Client: The target is an IS110 family transposase from Erysipelotrichales: MMEGPIISIDVSNGNSHYILFEKNNKKVGGVHKINHDVEGFAHLKTDIKMLSDKVGEEVCVVYEATGVYTRPLQRFLEKNDIKKYIISPLESARKRKEGIHSKKTDKLDPIAISKVYYDRQ

The starting minibinder is: MSKEEKERRKLRKENSKIQSKGNQKFYKVLKLLKKEGDEKAEKELKKEFDDFIDGMLEADPLQ

Predicted starting complex, target first:
């Protein structure tokens, strides 16, 4: 069931941008940027706790499978027993096609990533 | 800002740079092994990368 709070993360080479959602279509605050280092992940952990405390539910961290760049994030989530959902390349490609427009990048932003998650029944 | 606070900030920035360089070295070799199709070496290097990441994360990032 894809209904609870999430943090949608756009993972790049060495850094990530993310947005917090209380539920589908209810984002909290703006875009956050962190480096893939101990300070960046501590910041993310603080936001996970804040969102979980605010909603009273376990937060799921959602991101695309982008190869090696996701490894530090994935390991951080696993070590801290943080719920995650990794969007498959097929799901990502399908969503990019649905958002047909003049965008110059093929990468899903955090809002689009959240739609992939929440639109899964 | 005290002299001690400036030194601590400098050490944190140096630590972050070391962590970033470590990540980049692993990315480079993992990409090469994946391109070459060496799945056994790739899995072994991923384990080493996980150990590096664990060490990074066990440092105290917030004092």
């Amino acid at each position: 069931m894809m209904e609870g709070p999430i943090i949608s993360i756009d993972v790049s080479n060495g850094n990530s941008h993310y947005i917090l959602f209380e539920k589908n279509n209810k984002k909290v605050g703006g875009v956050h940027k962190i480096n893939h280092d101990v300070e960046g992940f501590a910041h993310l952990k603080t936001d996970i706790k804040m969102l979980s405390d605010k909603v009273g539910e376990e937060v799921c961290v959602v991101y695309e499978a982008t190869g090696v760049y996701t490894r530090p994030l994935q390991r951080f989530l696993e070590k801290n027993d943080i719920k995650k959902y990794i969007i498959s390349p097929l799901e990502s490609a399908r969503k990019r096609k649905e958002g047909i427009h003049s965008k110059k990048t093929d990468k899903l932003d955090p809002i689009a990533i959240s739609k992939v998650y929440y639109d899964r029944q | 800002m005290s002299k001690e606070e400036k030194e601590r900030r400098k050490l944190r920035k140096e630590n972050s740079k070391i962590q970033s360089k470590g990540n980049q070295k692993f990315y480079k070799v993992l990409k090469l092994l994946k391109k070459e199709g060496d799945e056994k070496a790739e899995k072994e290097l991923k384990k080493e990368f996980d150990d590096f990441i664990d060490g990074m994360l066990e440092a105290d990032p917030l004092q």

Consultant: All structures and binding effects here are computed predictions, and none is a measurement.

Client: The first round is K46R/L57F. Binder K46 grazes target R71, and L57 rests against target F41 and F76. Does the pair weaken or strengthen the predicted grip?

Consultant: It weakens it greatly, so the starting sequence remains the working design. No reliable bound arrangement emerges. Phenylalanine may crowd the target's aromatic patch, though either mutation could be responsible.

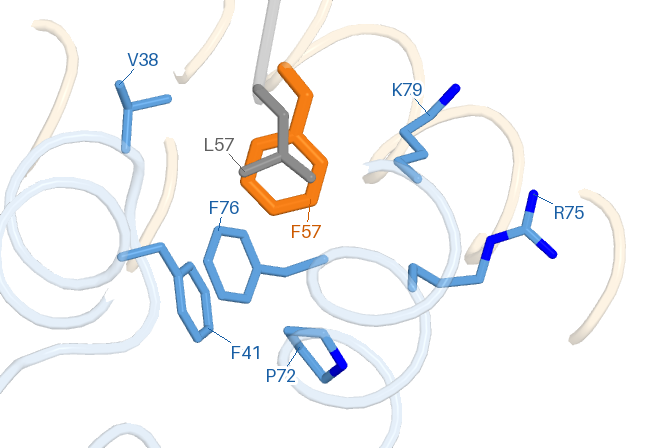
L57F is shown with target F41 and F76, with the old side chain gray, the new one orange and target residues blue. Throughout, dashed lines are the polar contacts of just the one model drawn; the text goes by what most predictions agree on, which may be fewer bonds.

Client: Binder S16 hydrogen-bonds to target D37, while Q19 lies against target D37 and V38 and bonds to the V38 backbone. Is S16K/Q19L expected to bind more tightly or more loosely?

Consultant: Far more loosely in the prediction, and it is dropped. The binder cannot be placed with confidence, perhaps because both polar attachments are disturbed without a suitable replacement.

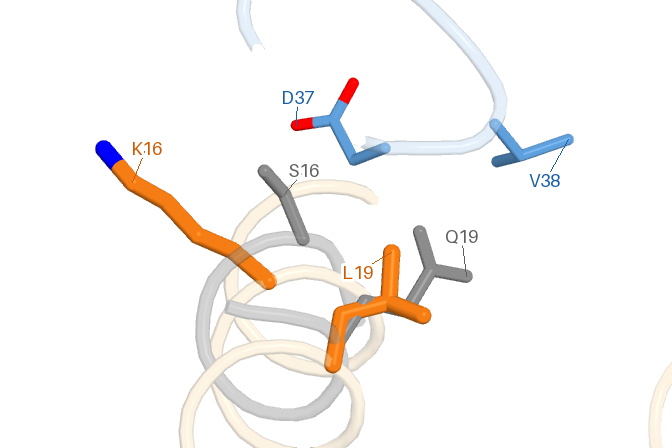
S16K/Q19L is laid onto the earlier pose beside target D37 and V38.

Client: Binder M56 leans on target D37. Tell me plainly whether M56L helps or harms predicted binding.

Consultant: It harms it badly, leaving no convincing complex, so methionine stays. Leucine is also hydrophobic, but shorter and branched, which suggests that reach or flexibility matters here.

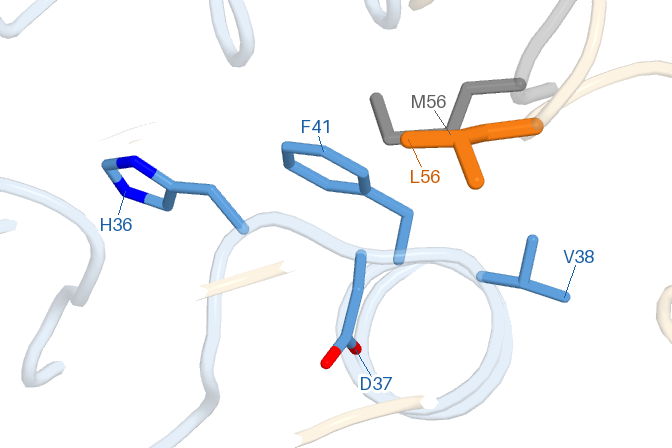
M56L appears with target H36, D37, V38 and F41.

Client: Binder K31 contacts target V68 and Y69, hydrogen-bonding to the latter. D50 forms a salt bridge with target R71 and touches R75. Is modelled binding preserved, improved or reduced following K31T/D50E?

Consultant: Sharply reduced, with no dependable structure, so neither is kept. Threonine may fall short of the tyrosine, or the longer glutamate may misplace its charge.

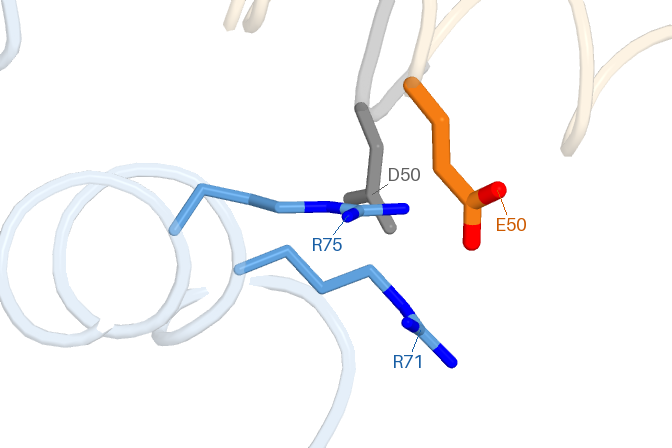
D50E is shown beside target R71 and R75.

Client: Binder R12 skims target E39, E58 pairs with target K79, and L62 in the loop has no lasting contact. True or false: R12L/E58D/L62Q is predicted to outperform the working design.

Consultant: False, it falls far behind and is discarded. Its placement is uncertain. Removing one charge and shortening another's reach could weaken electrostatic attraction, but the effects cannot be separated.

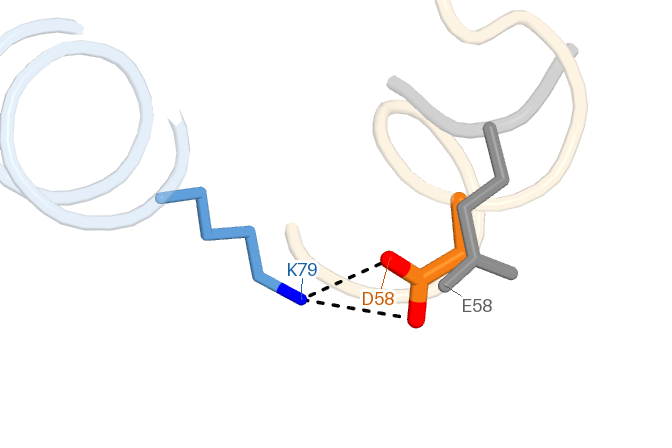
E58D is shown with target K79.

Client: True or false: D50K, replacing the binder aspartate that meets target R71 and R75, would cost predicted binding.

Consultant: True, a great deal, and D50 stays. There is no trustworthy complex to inspect, but a lysine facing these arginines probably turns attraction into repulsion.

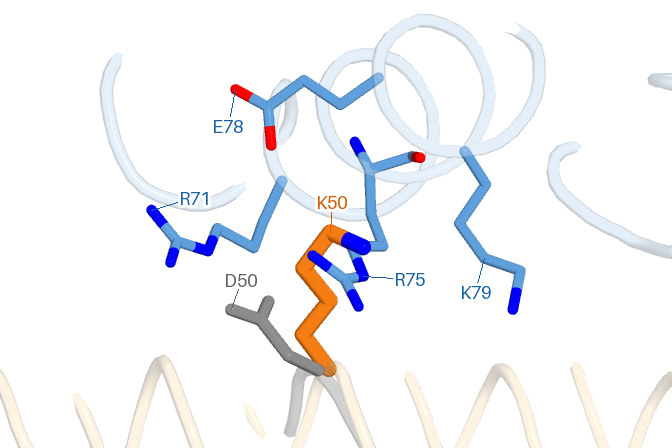
D50K is overlaid on the earlier pose near target R71 and R75.

Client: Binder L30 touches target V68, K31 meets target V68 and Y69, and D54 forms a salt bridge with target R75 while touching K79. Does L30I/K31R/D54G weaken or strengthen the modelled grip?

Consultant: It weakens it severely, and the set is rejected without a clear binding mode. Glycine is a plausible culprit, since it removes the charge and tends to destabilize helices, but it is not tested alone.

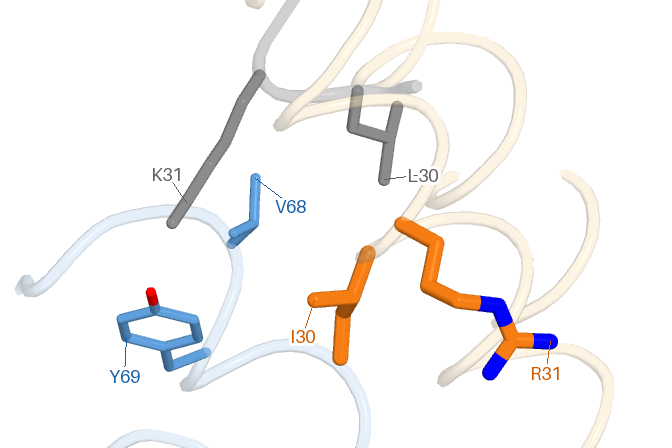
L30I/K31R is laid onto the earlier pose beside target V68 and Y69.

Client: Binder N23 hydrogen-bonds to the target's H36 backbone. Y27 covers target V68, Y69 and P72, and F49 lies against target R71 and P72. Is N23S/Y27W/F49N predicted to bind more tightly or more loosely?

Consultant: Much more loosely, so it is set aside. Its contacts are unresolved. Serine may not reach the backbone, tryptophan may be too bulky, and asparagine gives up a broad nonpolar surface.

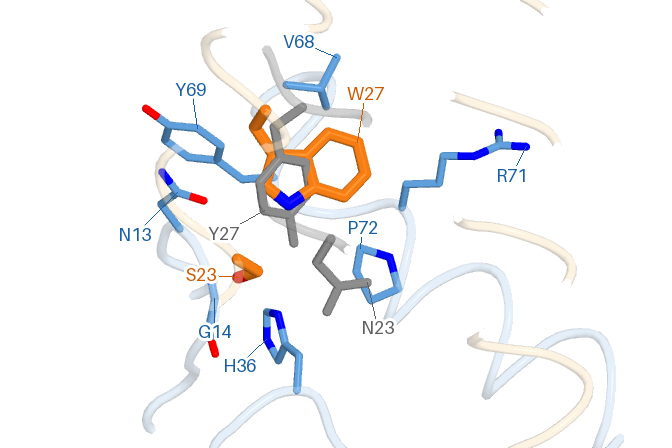
N23S/Y27W appears with target H36, V68, Y69 and P72.

Client: Binder A59, on the second helix, only brushes target V38. Does A59W help or harm predicted binding?

Consultant: It helps, and A59W enters the working design. Tryptophan still only brushes V38, so its own contacts do not explain the gain. Binder M56 now also meets target F41, suggesting an indirect improvement in packing.

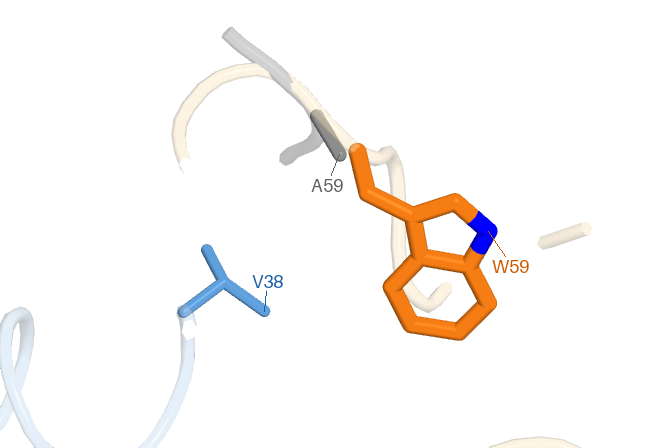
A59W is shown beside target V38.

Client: Binder N23 bonds to the target's H36 backbone, F49 contacts target R71 and P72, and E58 pairs with target K79. Is computed binding preserved, improved or reduced following N23M/F49G/E58M?

Consultant: Heavily reduced, and none carries forward. No credible complex forms in the model, possibly because a hydrogen-bonding group, an aromatic ring and a charge disappear together.

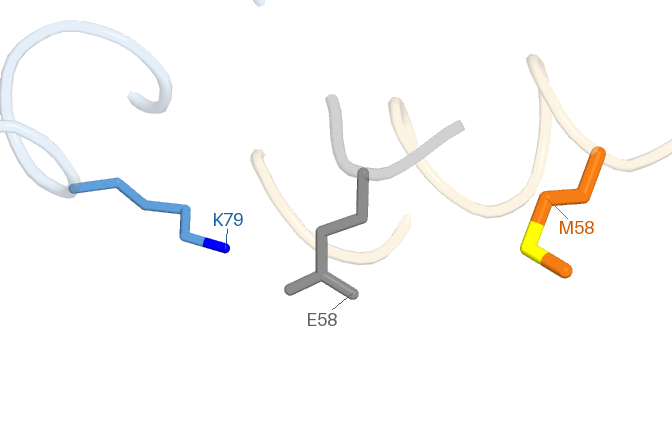
E58M is overlaid on the earlier pose near target K79.

Client: Binder Q19 touches target D37 and V38, bonding to the V38 backbone, and D54 now forms salt bridges with target R75 and K79. True or false: Q19N/D54Y is expected to outperform the working design.

Consultant: False, it does far worse and is dropped. The geometry is uncertain, but tyrosine cannot supply aspartate's charge, and the shorter asparagine may miss the backbone.

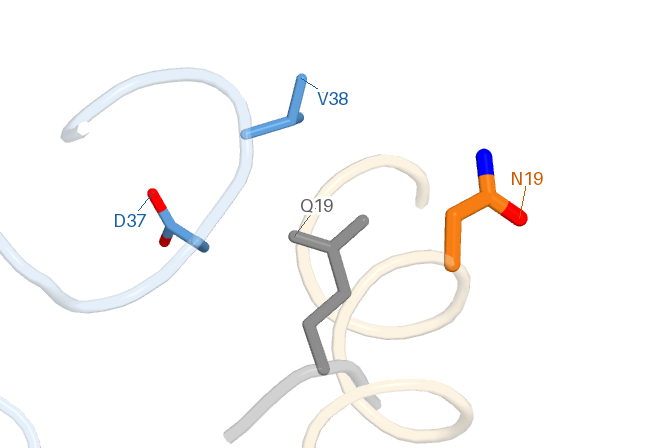
Q19N is laid onto the earlier pose beside target D37 and V38.

Client: With W59 present, binder M56 contacts target D37 and F41. True or false: M56L would cost predicted binding in this setting.

Consultant: True, and again the loss is large, with no reliable placement. M56 stays. The repeat supports the idea that this spot needs methionine's long, unbranched shape.

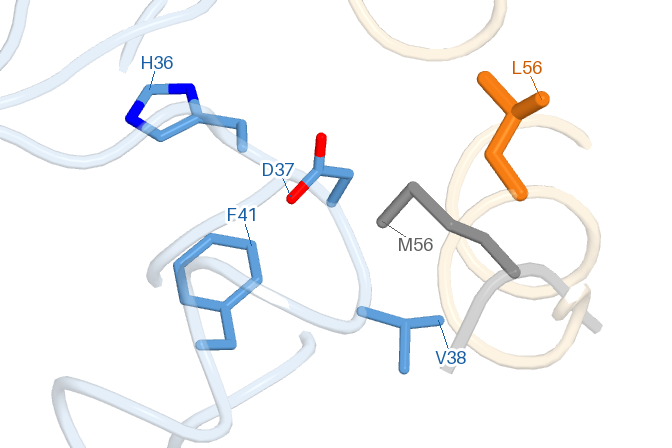
M56L is shown with target D37 and F41 and their neighbors.

Client: Binder Y27 lies across target V68, Y69 and P72. Does Y27H weaken or strengthen the predicted grip?

Consultant: It weakens it greatly, so tyrosine is retained. The bound arrangement is unclear, but the smaller, more polar histidine probably covers this hydrophobic patch poorly.

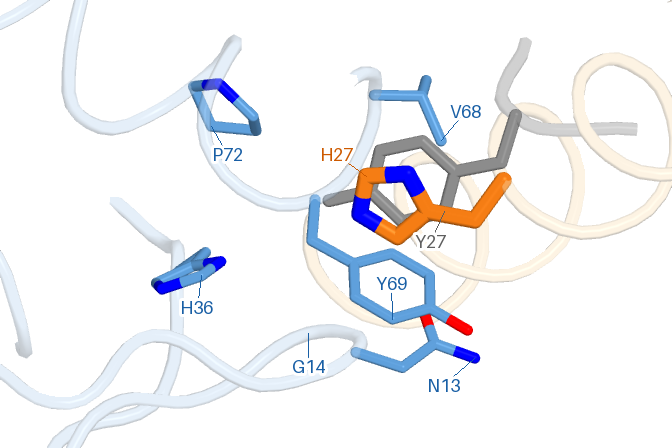
Y27H appears with target V68, Y69 and P72.

Client: Binder Q19 touches target D37 and V38 and bonds to the V38 backbone, S20 has no stable partner, and L30 meets target V68. Is Q19M/S20R/L30F modelled to bind more tightly or more loosely?

Consultant: More tightly, and all three join the working design. M19 keeps the contact with target D37, R20 forms a salt bridge to D37 and lies along target N35, and F30 stays on V68.

Nearby, binder S16 rests on D37 and moves its hydrogen bond to the V38 backbone. R12 trades a salt bridge with target E39 for contact with V38, and Y27 leaves target P72. The new charge pair and the serine's backbone bond may compensate for losing glutamine, though no single mutation can be credited.

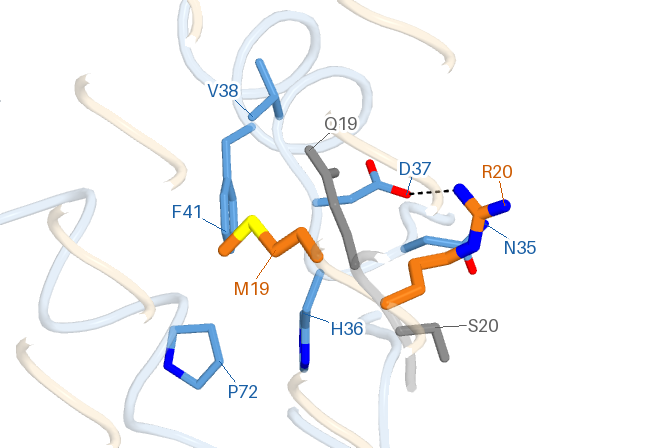
Q19M/S20R is shown with target N35, D37 and V38.

Client: Binder E58 now makes only glancing contact with target K79. Tell me plainly whether E58G helps or harms predicted binding.

Consultant: It harms it considerably, so E58 stays. Glycine has no lasting contact, and the binder shifts. Its R20 reaches target N13 and R12 returns from target V38 to E39, while S16 loses its hold on target D37 and V38. The faint original contact hardly explains this, so glycine may be loosening the second helix.

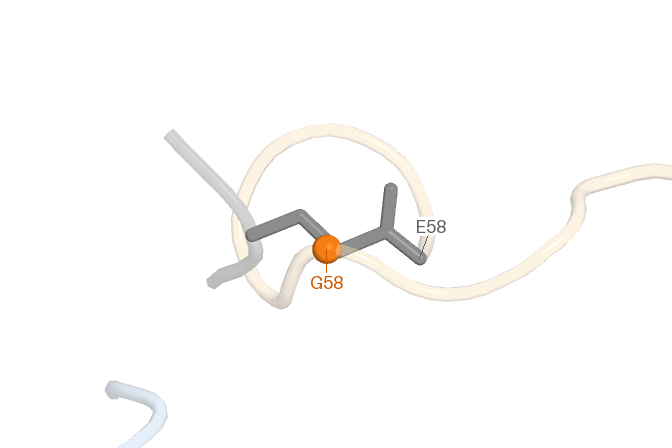
E58G is shown with the old binder laid onto the new pose and no target residue close enough to draw.

Client: Binder D54 pairs with target R75, and E58 still skims target K79. Is predicted binding preserved, improved or reduced following D54L/E58A?

Consultant: Greatly reduced, and both are discarded. The binder moves, leaving L54 grazing target I86 and A58 without a steady partner, while binder Q24 and Y27 lose target N13. The acids probably help align the helix with the target's basic patch.

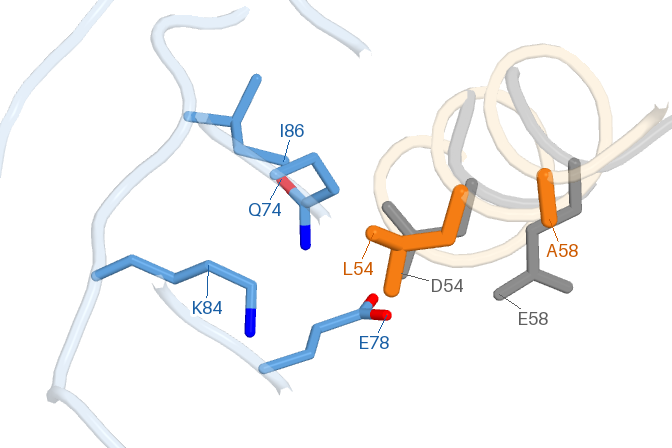
D54L/E58A is shown with the old binder laid onto the new pose, near target Q74, E78, K84 and I86.

Client: Binder N15 lightly touches target V38, and K46 lies against target R71, bringing positive charges close together. True or false: N15L/K46L is predicted to outperform the working design.

Consultant: True, and both are kept. L15 settles against V38 and L46 retains the contact with R71, although binder Y27 loses target N13. Better hydrophobic contact and relief of repulsion are both plausible contributors.

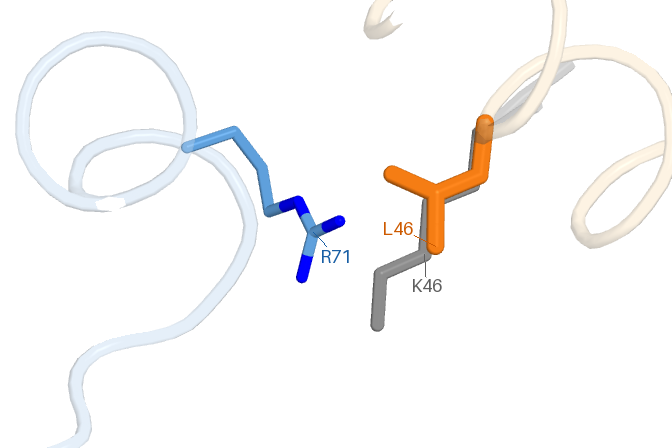
K46L is shown beside target R71.

Client: Which design is best overall?

Consultant: The one carrying N15L/Q19M/S20R/L30F/K46L/A59W, which has a confidently modelled interface and is predicted to bind far better than the start: MSKEEKERRKLRKELSKIMRKGNQKFYKVFKLLKKEGDEKAEKELLKEFDDFIDGMLEWDPLQ

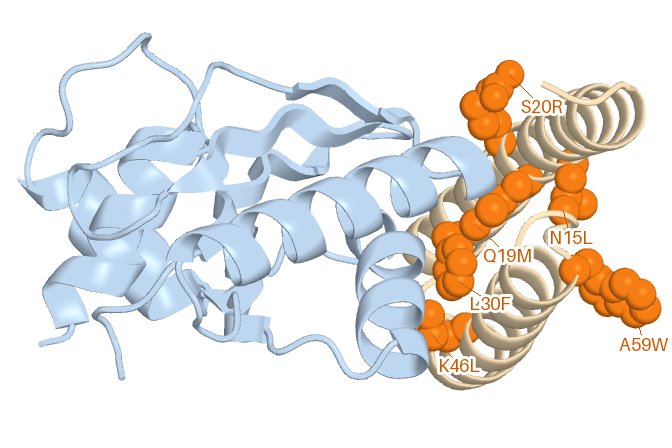
The whole final complex shows the target in pale blue, the binder in pale orange and the side chains that differ from the start as orange spheres.

Client: What does this target want from a binder?

Consultant: On the binder's first helix, the predictions favor positive side chains facing the target's acids, with K13 at E39 and R20 at D37. They favor nonpolar L15 and M19 against target V38 and D37, and aromatic Y27 and F30 over the target's V68 and Y69 patch. Polar S16 and N23 bond to the target backbone at E39 and H36 in the final model, and Q24 bonds to target N13.

On the second helix, they favor acidic D50 and D54 opposite target R71 and R75. Hydrophobic L46, F49, I53 and L57 cover the target surface from R71 to K79, with methionine at binder position 56 and tryptophan at 59.

The clearest things to avoid in the binder are lysine at 50, histidine at 27, leucine at 56 and glycine at 58, each of which sharply lowers predicted binding alone. Replacing N23, F49 or D54 also looks unfavorable, though that evidence comes only from combined mutations.